# Side-chain swaps in a minibinder against a Calditrichota response regulator

A helical tyrosine, flanked by hydrophobic side chains and acidic loops, marks the site on the target, a response regulator from Calditrichota. A 65-residue minibinder meets it with two helices. All structures and binding effects are computed rather than measured.

Target sequence: MSKVNMAKILIIDDVEVARNTMKRMLERKGHTILEAENGKKGIKIVEQEDLNLVITDIIMPDMEGIETIRKLVKMKPGLPIIAVTASTDSPYLQMALKFGAVCGLFKPFKQAELLNVVEKALNHK

Starting binder: MNYEELNQKEMLKGMIVFVEGEIAILRVLVKATAKSKSEKYKRYKIRLEYLEHFLKTIKRILKEL

This is the structural model for those sequences.
């Protein structure tokens, strides 16, 4: 029932397939999904929309997820941020947490893992 | 500078060293696989390009702190 908690979630990831996979998993649970292919576009969306959660990849070619996290924390201090990266990149995740991400998620992940961290992040406040 | 900013500075310094090490290894691997044009070569090259951009970014952030 709390599922009807129709969170508005922004996914920032430069890899279209990865974005679409997360989008489909979250939409099945009733969430509204916004997408950005890089941090700059993600920042613009955060400026324009009332979001409940941001999910961002850490390593991206133009604006890195760390820079995005740092900016988002300053712009919207209460907006939870999930950092996503490959499992071999644990130090990058630890950095994201130090810069203000509330949770981390390693790729590849199962739907249950994604839903679990999203629930935790939405209840972080 | 507060404790949070100092903590971020030290994290970035450590990450720069870490990423520089990964880049050095990837450059060797790209060179070692370059003639083959294998799937490994392609993966190493893409990773190298991403990490070079990442290193540039974290160095810039460190400068701003």
């Amino acid at each position: 029932m709390s599922k009807v908690n129709m969170a508005k979630i922004l996914i920032i990831d430069d890899v279209e397939v990865a974005r679409n996979t997360m989008k489909r998993m979250l939409e099945r649970k009733g969430h509204t999904i916004l997408e950005a292919e890089n941090g700059k576009k993600g920042i613009k969306i955060v400026e324009q929309e009332d979001l409940n959660l941001v999910i961002t990849d850490i390593i991206m070619p133009d604006m890195e997820g760390i820079e995005t996290i740092r900016k988002l924390v300053k712009m919207k201090p209460g907006l939870p941020i999930i950092a996503v990266t490959a499992s071999t990149d644990s130090p990058y995740l630890q950095m994201a947490l130090k810069f203000g991400a509330v949770c981390g998620l390693f790729k590849p992940f199962k739907q249950a893992e994604l839903l679990n961290v999203v629930e935790k992040a939405l209840n972080h406040k | 500078m507060n404790y949070e900013e100092l903590n971020q500075k030290e994290m970035l310094k450590g990450m720069i060293v870490f990423v520089e090490g990964e880049i050095a290894i990837l450059r060797v691997l790209v060179k070692a696989t370059a003639k083959s044009k294998s799937e490994k070569y392609k993966r190493y090259k893409i990773r190298l390009e991403y990490l070079e951009h990442f290193l540039k970014t974290i160095k810039r952030i460190l400068k701003e702190l």

Binder helix 1 lies along target Pro91, Tyr92, Met95 and Phe99, while helix 2 also reaches the stretch from target Ile59 to Arg70. Each trial makes swaps in the reference, the best binder so far. Swapped residues always belong to the binder, and their contact partners to the target.

## Helix 2 and its charged edge

Trial 1 puts leucine in place of Arg47 and valine in place of both Phe54 and Ile58. Arg47 pairs with target Asp89, Ile58 touches Met95, and Phe54 sits among Ile59, Glu64, Ile66, Tyr92 and Met95. Predicted affinity decreases. No reliable pose emerges, but a lost salt bridge and reduced packing are plausible causes.

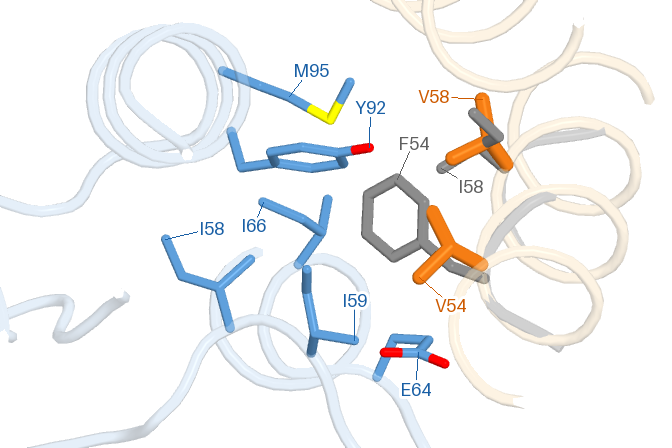
Valines in place of Phe54 and Ile58, overlaid on the reference pose near target Tyr92 and Met95, with old side chains gray, new ones orange and target residues blue. The close-ups each come from a single predicted structure, whose polar contacts are dashed; the text counts only contacts that most of the models share.

Trial 2 introduces lysine in place of Phe54, tyrosine in place of Arg60 and glutamine in place of Glu64. The latter two originally form salt bridges with target Glu67 and Arg70. The set is predicted to be damaging. The binder's placement is uncertain, and burying a charge at position 54 may contribute.

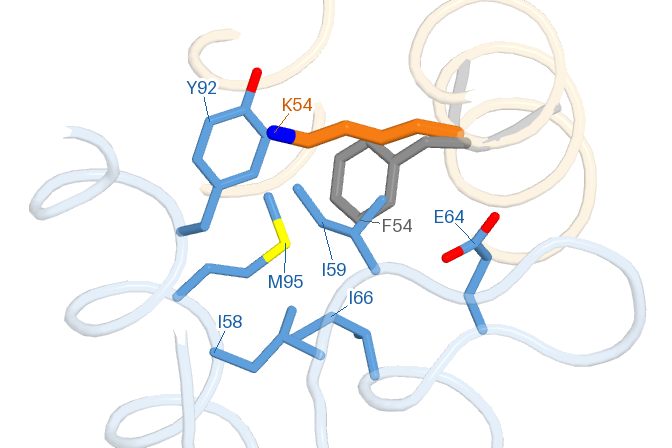
Lysine in place of Phe54, overlaid on the reference pose near target Ile66 and Tyr92.

Trial 3 tests aspartate in place of Ile61, which rests against target Glu67 and Arg70. The swap is predicted to weaken binding. Without a dependable pose, lost hydrophobic contact and repulsion from Glu67 remain inferences.

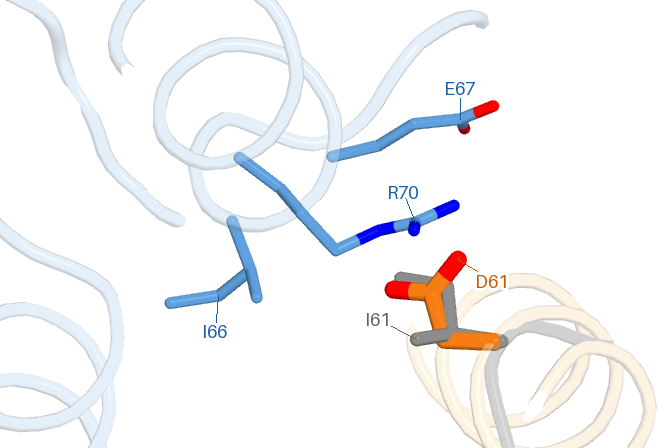
Aspartate in place of Ile61, overlaid on the reference pose near target Glu67 and Arg70.

## The face around target Met95 and Phe99

Trial 4 combines tyrosine in place of Leu12, leucine in place of Phe18 and glycine in place of the central Phe54. Leu12 touches target Phe99, and Phe18 covers Pro91 and Tyr92. Predicted affinity decreases. The new contacts are unresolved, though glycine probably leaves a cavity and destabilizes the helix.

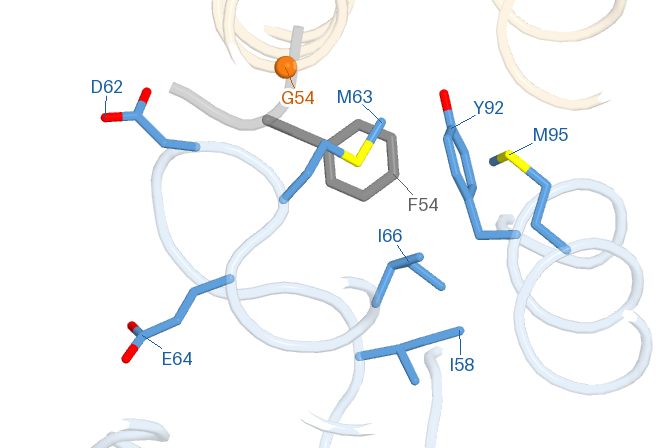
Glycine in place of Phe54, near target Ile66, Tyr92 and Met95.

Trial 5 puts isoleucine in place of Leu12, against target Phe99. The swap is predicted to be tolerated, with no clear gain, and is not kept. Isoleucine preserves the contact, as its similar chemistry would suggest, and binder Met11 also reaches Phe99.

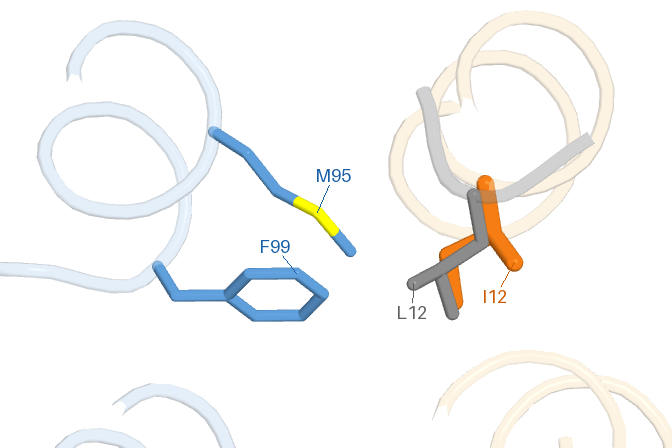
Isoleucine in place of Leu12, beside target Met95 and Phe99.

Trial 6 has phenylalanine in place of Met11, asparagine in place of Arg47 and valine in place of Thr57. Met11 contacts target Gln94, Met95 and Lys98, Arg47 pairs with Asp89, and Thr57 meets Glu64. Binding is predicted to weaken. No trustworthy pose explains why, although trial 1 also removes Arg47.

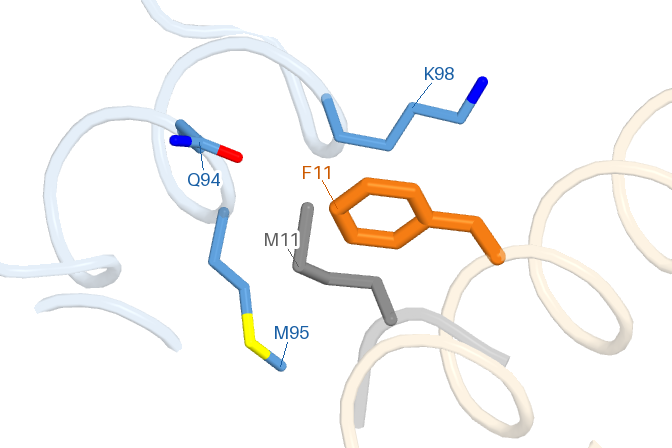
Phenylalanine in place of Met11, near target Gln94, Met95 and Lys98.

Trial 7 brings tyrosine in place of Gln8, glutamate in place of Arg60 and glutamine in place of Ile61. Gln8 touches target Phe99, and the other two contact Glu67. The combination is predicted to be damaging. Its geometry is uncertain, but glutamate could turn attraction to Glu67 into repulsion.

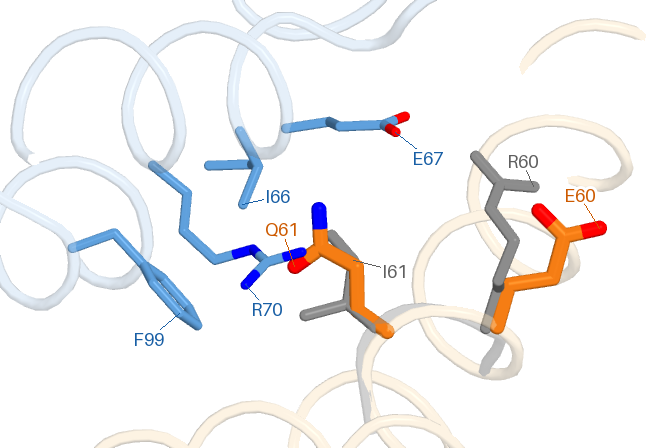
Glutamine in place of Ile61 and glutamate in place of Arg60, overlaid on the reference pose near target Glu67 and Arg70.

Trial 8 uses glutamate in place of Asn7, valine in place of Met15 and lysine in place of Ile46. Asn7 grazes target Lys98, Met15 contacts Pro91, Tyr92 and Met95, and Ile46 lacks a consistent partner. Predicted affinity increases, and all three swaps enter the reference. Val15 keeps the same partners, Lys46 remains unengaged, and Glu7 forms a salt bridge with Lys98, one possible source of the gain.

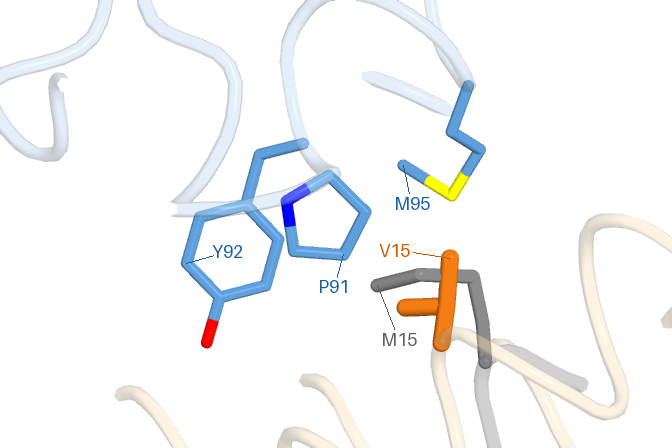
Valine in place of Met15, against target Pro91, Tyr92 and Met95.

## The target's Ile59–Glu64 loop and its surroundings

Trial 9 puts glycine in place of Tyr50, leucine in place of Phe54 and threonine in place of Ile58. Tyr50 hydrogen-bonds to target Asp14 and touches Ile59 and Pro61. Phe54 now contacts Glu64, Tyr92 and Met95, while Ile58 skims Ile66 and Met95. The set is predicted to be advantageous and is carried forward. Leu54 meets Glu64, Ile66 and Tyr92, Thr58 touches Met95, and Gly50 only brushes the loop. Less bulk may let the helix settle closer, since binder Lys46 gains a salt bridge to Asp14 and binder His53 a hydrogen bond to the Asp62 backbone.

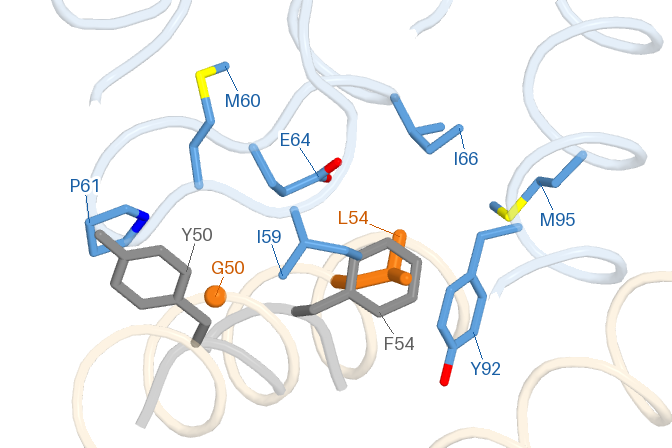
Leucine in place of Phe54 and glycine in place of Tyr50, near target Ile59, Pro61 and Tyr92.

Trial 10 tests arginine in place of His53, which hydrogen-bonds to the backbone of target Pro61 and Asp62. Predicted affinity decreases. The Asp62 bond disappears and binder Leu54 loses contact with target Glu64, suggesting that the longer side chain fits the loop poorly.

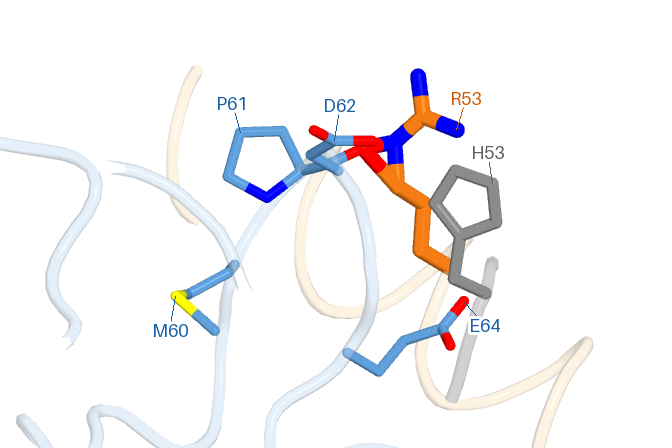
Arginine in place of His53, beside target Pro61, Asp62 and Glu64.

Trial 11 combines phenylalanine in place of Val15, aspartate in place of Ile61 and glutamine in place of Glu64. Val15 contacts target Pro91, Tyr92 and Met95, Ile61 meets Arg70 and Phe99, and binder Glu64 grazes Arg70. Predicted affinity decreases sharply, with no reliable pose. Asp61 is already unfavorable alone in trial 3, and phenylalanine may add crowding.

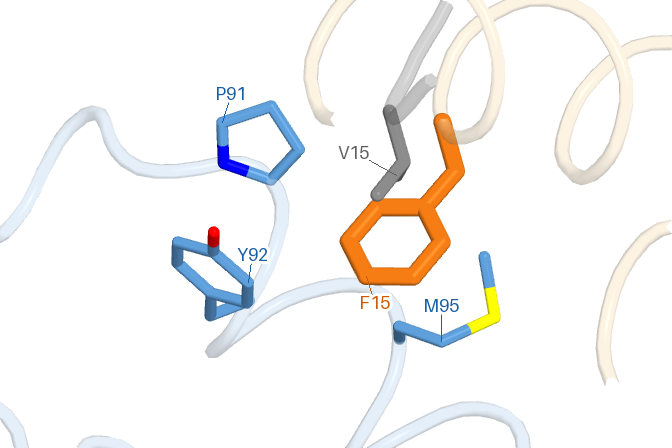
Phenylalanine in place of Val15, near target Pro91, Tyr92 and Met95.

Trial 12 has serine in place of Gly50, which lightly touches the loop. The swap is predicted to weaken binding. Serine contacts target Ile59 and Met60, but binder His53 and Leu54 both lose their packing against target Glu64. Even a small side chain here may displace the loop.

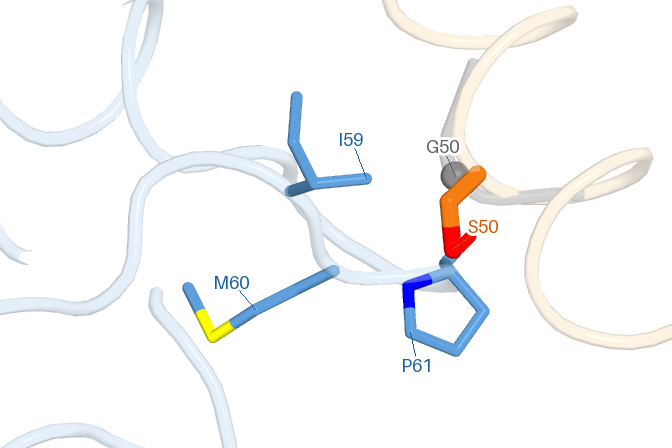
Serine in place of Gly50, beside target Ile59, Met60 and Pro61.

Trial 13 introduces tyrosine in place of Phe18, aspartate in place of Leu51 and methionine in place of Leu54. All three original residues touch target Tyr92. The set is predicted to be severely damaging. Tyr18 hydrogen-bonds to Asp89 and the Thr88 backbone, and Asp51 to Tyr92, but binder Glu22 and His53 lose their bonds to Tyr92 and Asp62. The cost of burying aspartate may outweigh the new bonds.

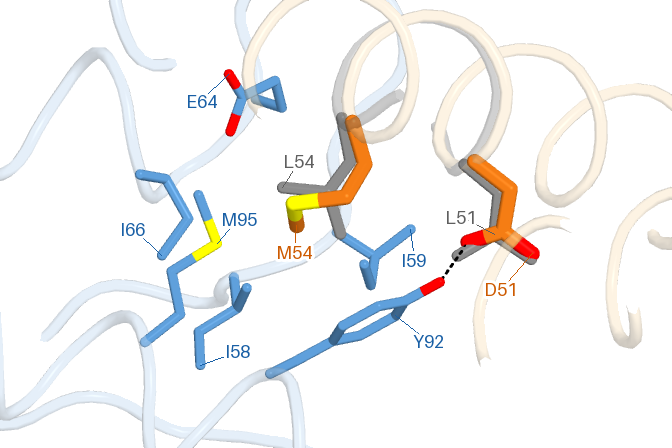
Methionine in place of Leu54 and aspartate in place of Leu51, near target Ile59, Ile66 and Tyr92.

Trial 14 puts serine in place of His53, which lies against target Pro61, Asp62 and Glu64. This is predicted to strengthen binding, and Ser53 joins the reference. It keeps the Asp62 backbone bond and the Glu64 contact, while binder Lys46 reaches Pro61. Together with trial 10, this suggests that the loop suits a compact hydrogen-bonding group.

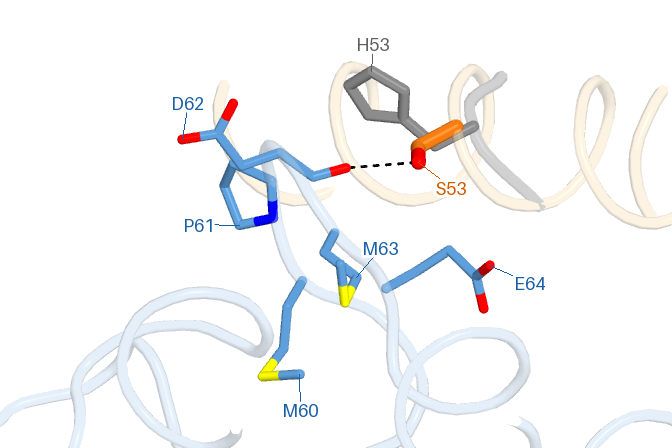
Serine in place of His53, beside target Pro61, Asp62 and Glu64.

## Both helices and the rim of the site

Trial 15 uses isoleucine in place of Met11, tryptophan in place of Lys46 and isoleucine in place of Gly50. Met11 touches target Met95 and Lys98, Lys46 contacts Asp14 and Pro61, and Gly50 skirts the loop. Predicted affinity decreases steeply. No pose is dependable, but crowding at position 50 would agree with trial 12.

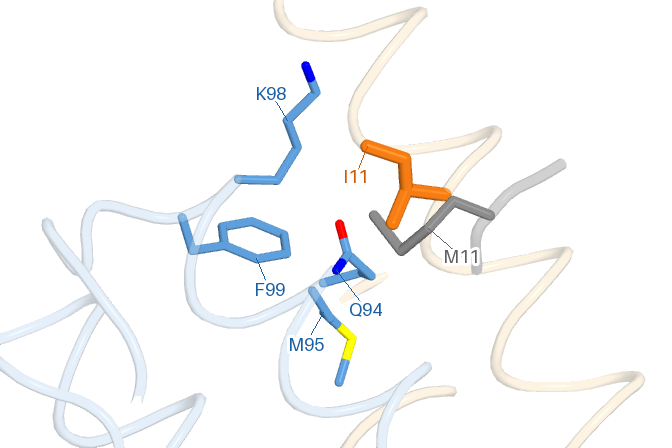
Isoleucine in place of Met11, near target Gln94, Met95, Lys98 and Phe99.

Trial 16 brings leucine in place of Phe18, arginine in place of Lys46 and alanine in place of Leu54. Phe18 and Leu54 both contact target Tyr92, while Lys46 bonds to the Asp14 backbone. Binding is predicted to weaken greatly. Arg46 forms a salt bridge with Asp14, but Leu18 misses Tyr92 and Ala54 misses Ile66, so thinner hydrophobic packing is a likely cause.

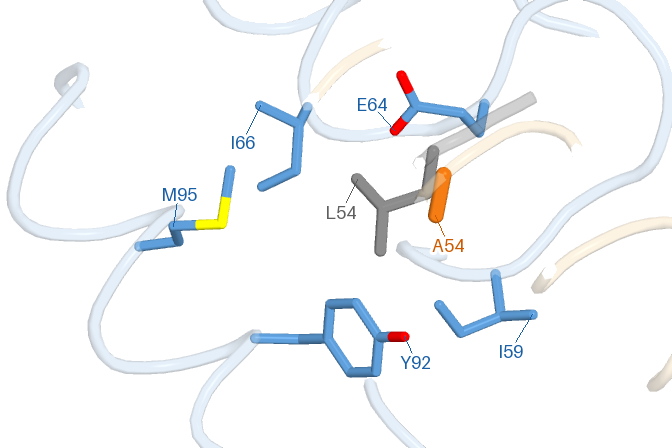
Alanine in place of Leu54, near target Glu64, Ile66 and Tyr92.

Trial 17 combines isoleucine in place of Met11, serine in place of Leu12 and arginine in place of Phe18. Met11 touches target Met95 and Lys98, Leu12 meets Met95 and Phe99, and Phe18 covers Pro91 and Tyr92. Predicted affinity increases, and all three are kept. Ile11 adds Gln94, Ser12 makes only faint contact, and binder Glu7 and Gln8 engage Lys98. Arg18 retains both packing partners and bonds to the Thr88 backbone, so its long stem and polar tip may suit this edge.

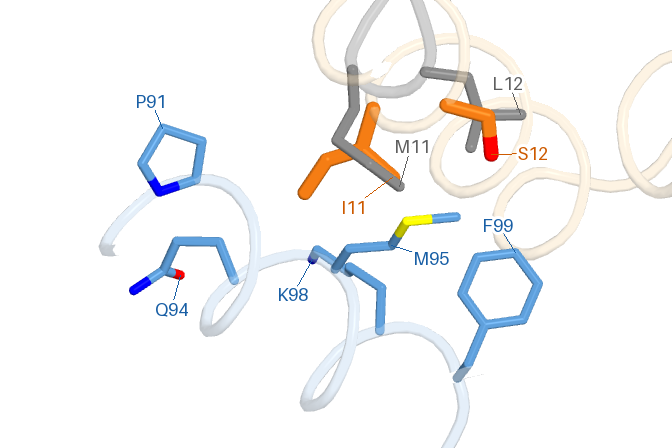
Isoleucine in place of Met11 and serine in place of Leu12, near target Met95, Lys98 and Phe99.

Trial 18 puts lysine in place of Glu4, glycine in place of Lys35 and arginine in place of Glu49. Only Glu49 has a steady partner, target Pro61. Predicted affinity is essentially unchanged, and the reference stands. Lys4 grazes Lys98, Arg49 grazes Pro61 and Gly35 stays unengaged, consistent with peripheral roles.

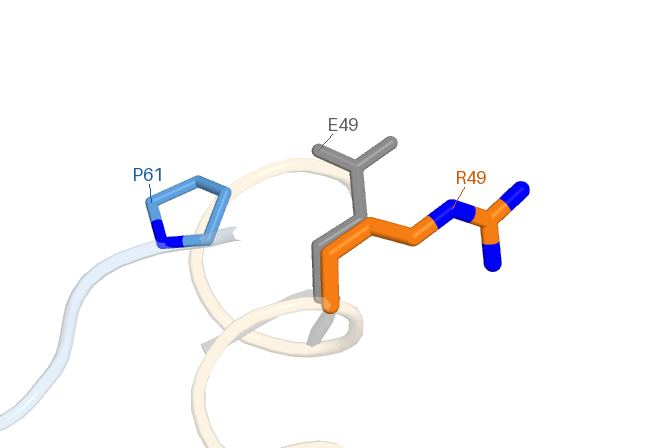
Arginine in place of Glu49, beside target Pro61.

## The assembled interface

The best design comes from trial 17 and also carries the swaps of trials 8, 9 and 14. Its interface is modelled with confidence, and its predicted binding is far better than that of the starting binder.

Final binder: MNYEELEQKEISKGVIVRVEGEIAILRVLVKATAKSKSEKYKRYKKRLEGLESLLKTTKRILKEL

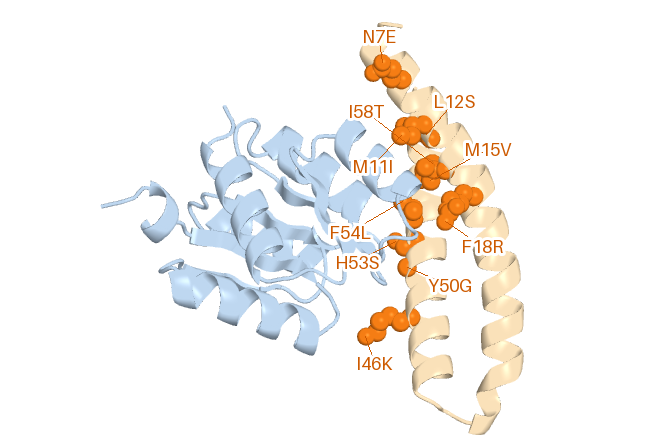
The final complex, with the target pale blue, the binder pale orange and side chains that differ from the start as orange spheres.

The predictions favor medium-sized hydrophobic side chains at binder positions 11, 15, 19, 51 and 54, around target Tyr92 and Met95, with Ile61 against Arg70 and Phe99. Beside the target loop, they favor glycine at 50 and a small hydrogen-bonding residue at 53. Single swaps support the choices at 50, 53 and 61, while the others rest on grouped swaps or modelled contacts.

Around this core, the favored design has Arg18 bonded to the target backbone and a rim of complementary charges: binder Glu7, Lys46, Arg47, Arg60 and Glu64 pair with target Lys98, Asp14, Asp89, Glu67 and Arg70, respectively. The predictions disfavor added bulk at 50, arginine at 53 and aspartate at 61, as well as combinations that put charge at 51 or 54, make 54 smaller than leucine, or remove Arg47 or Arg60.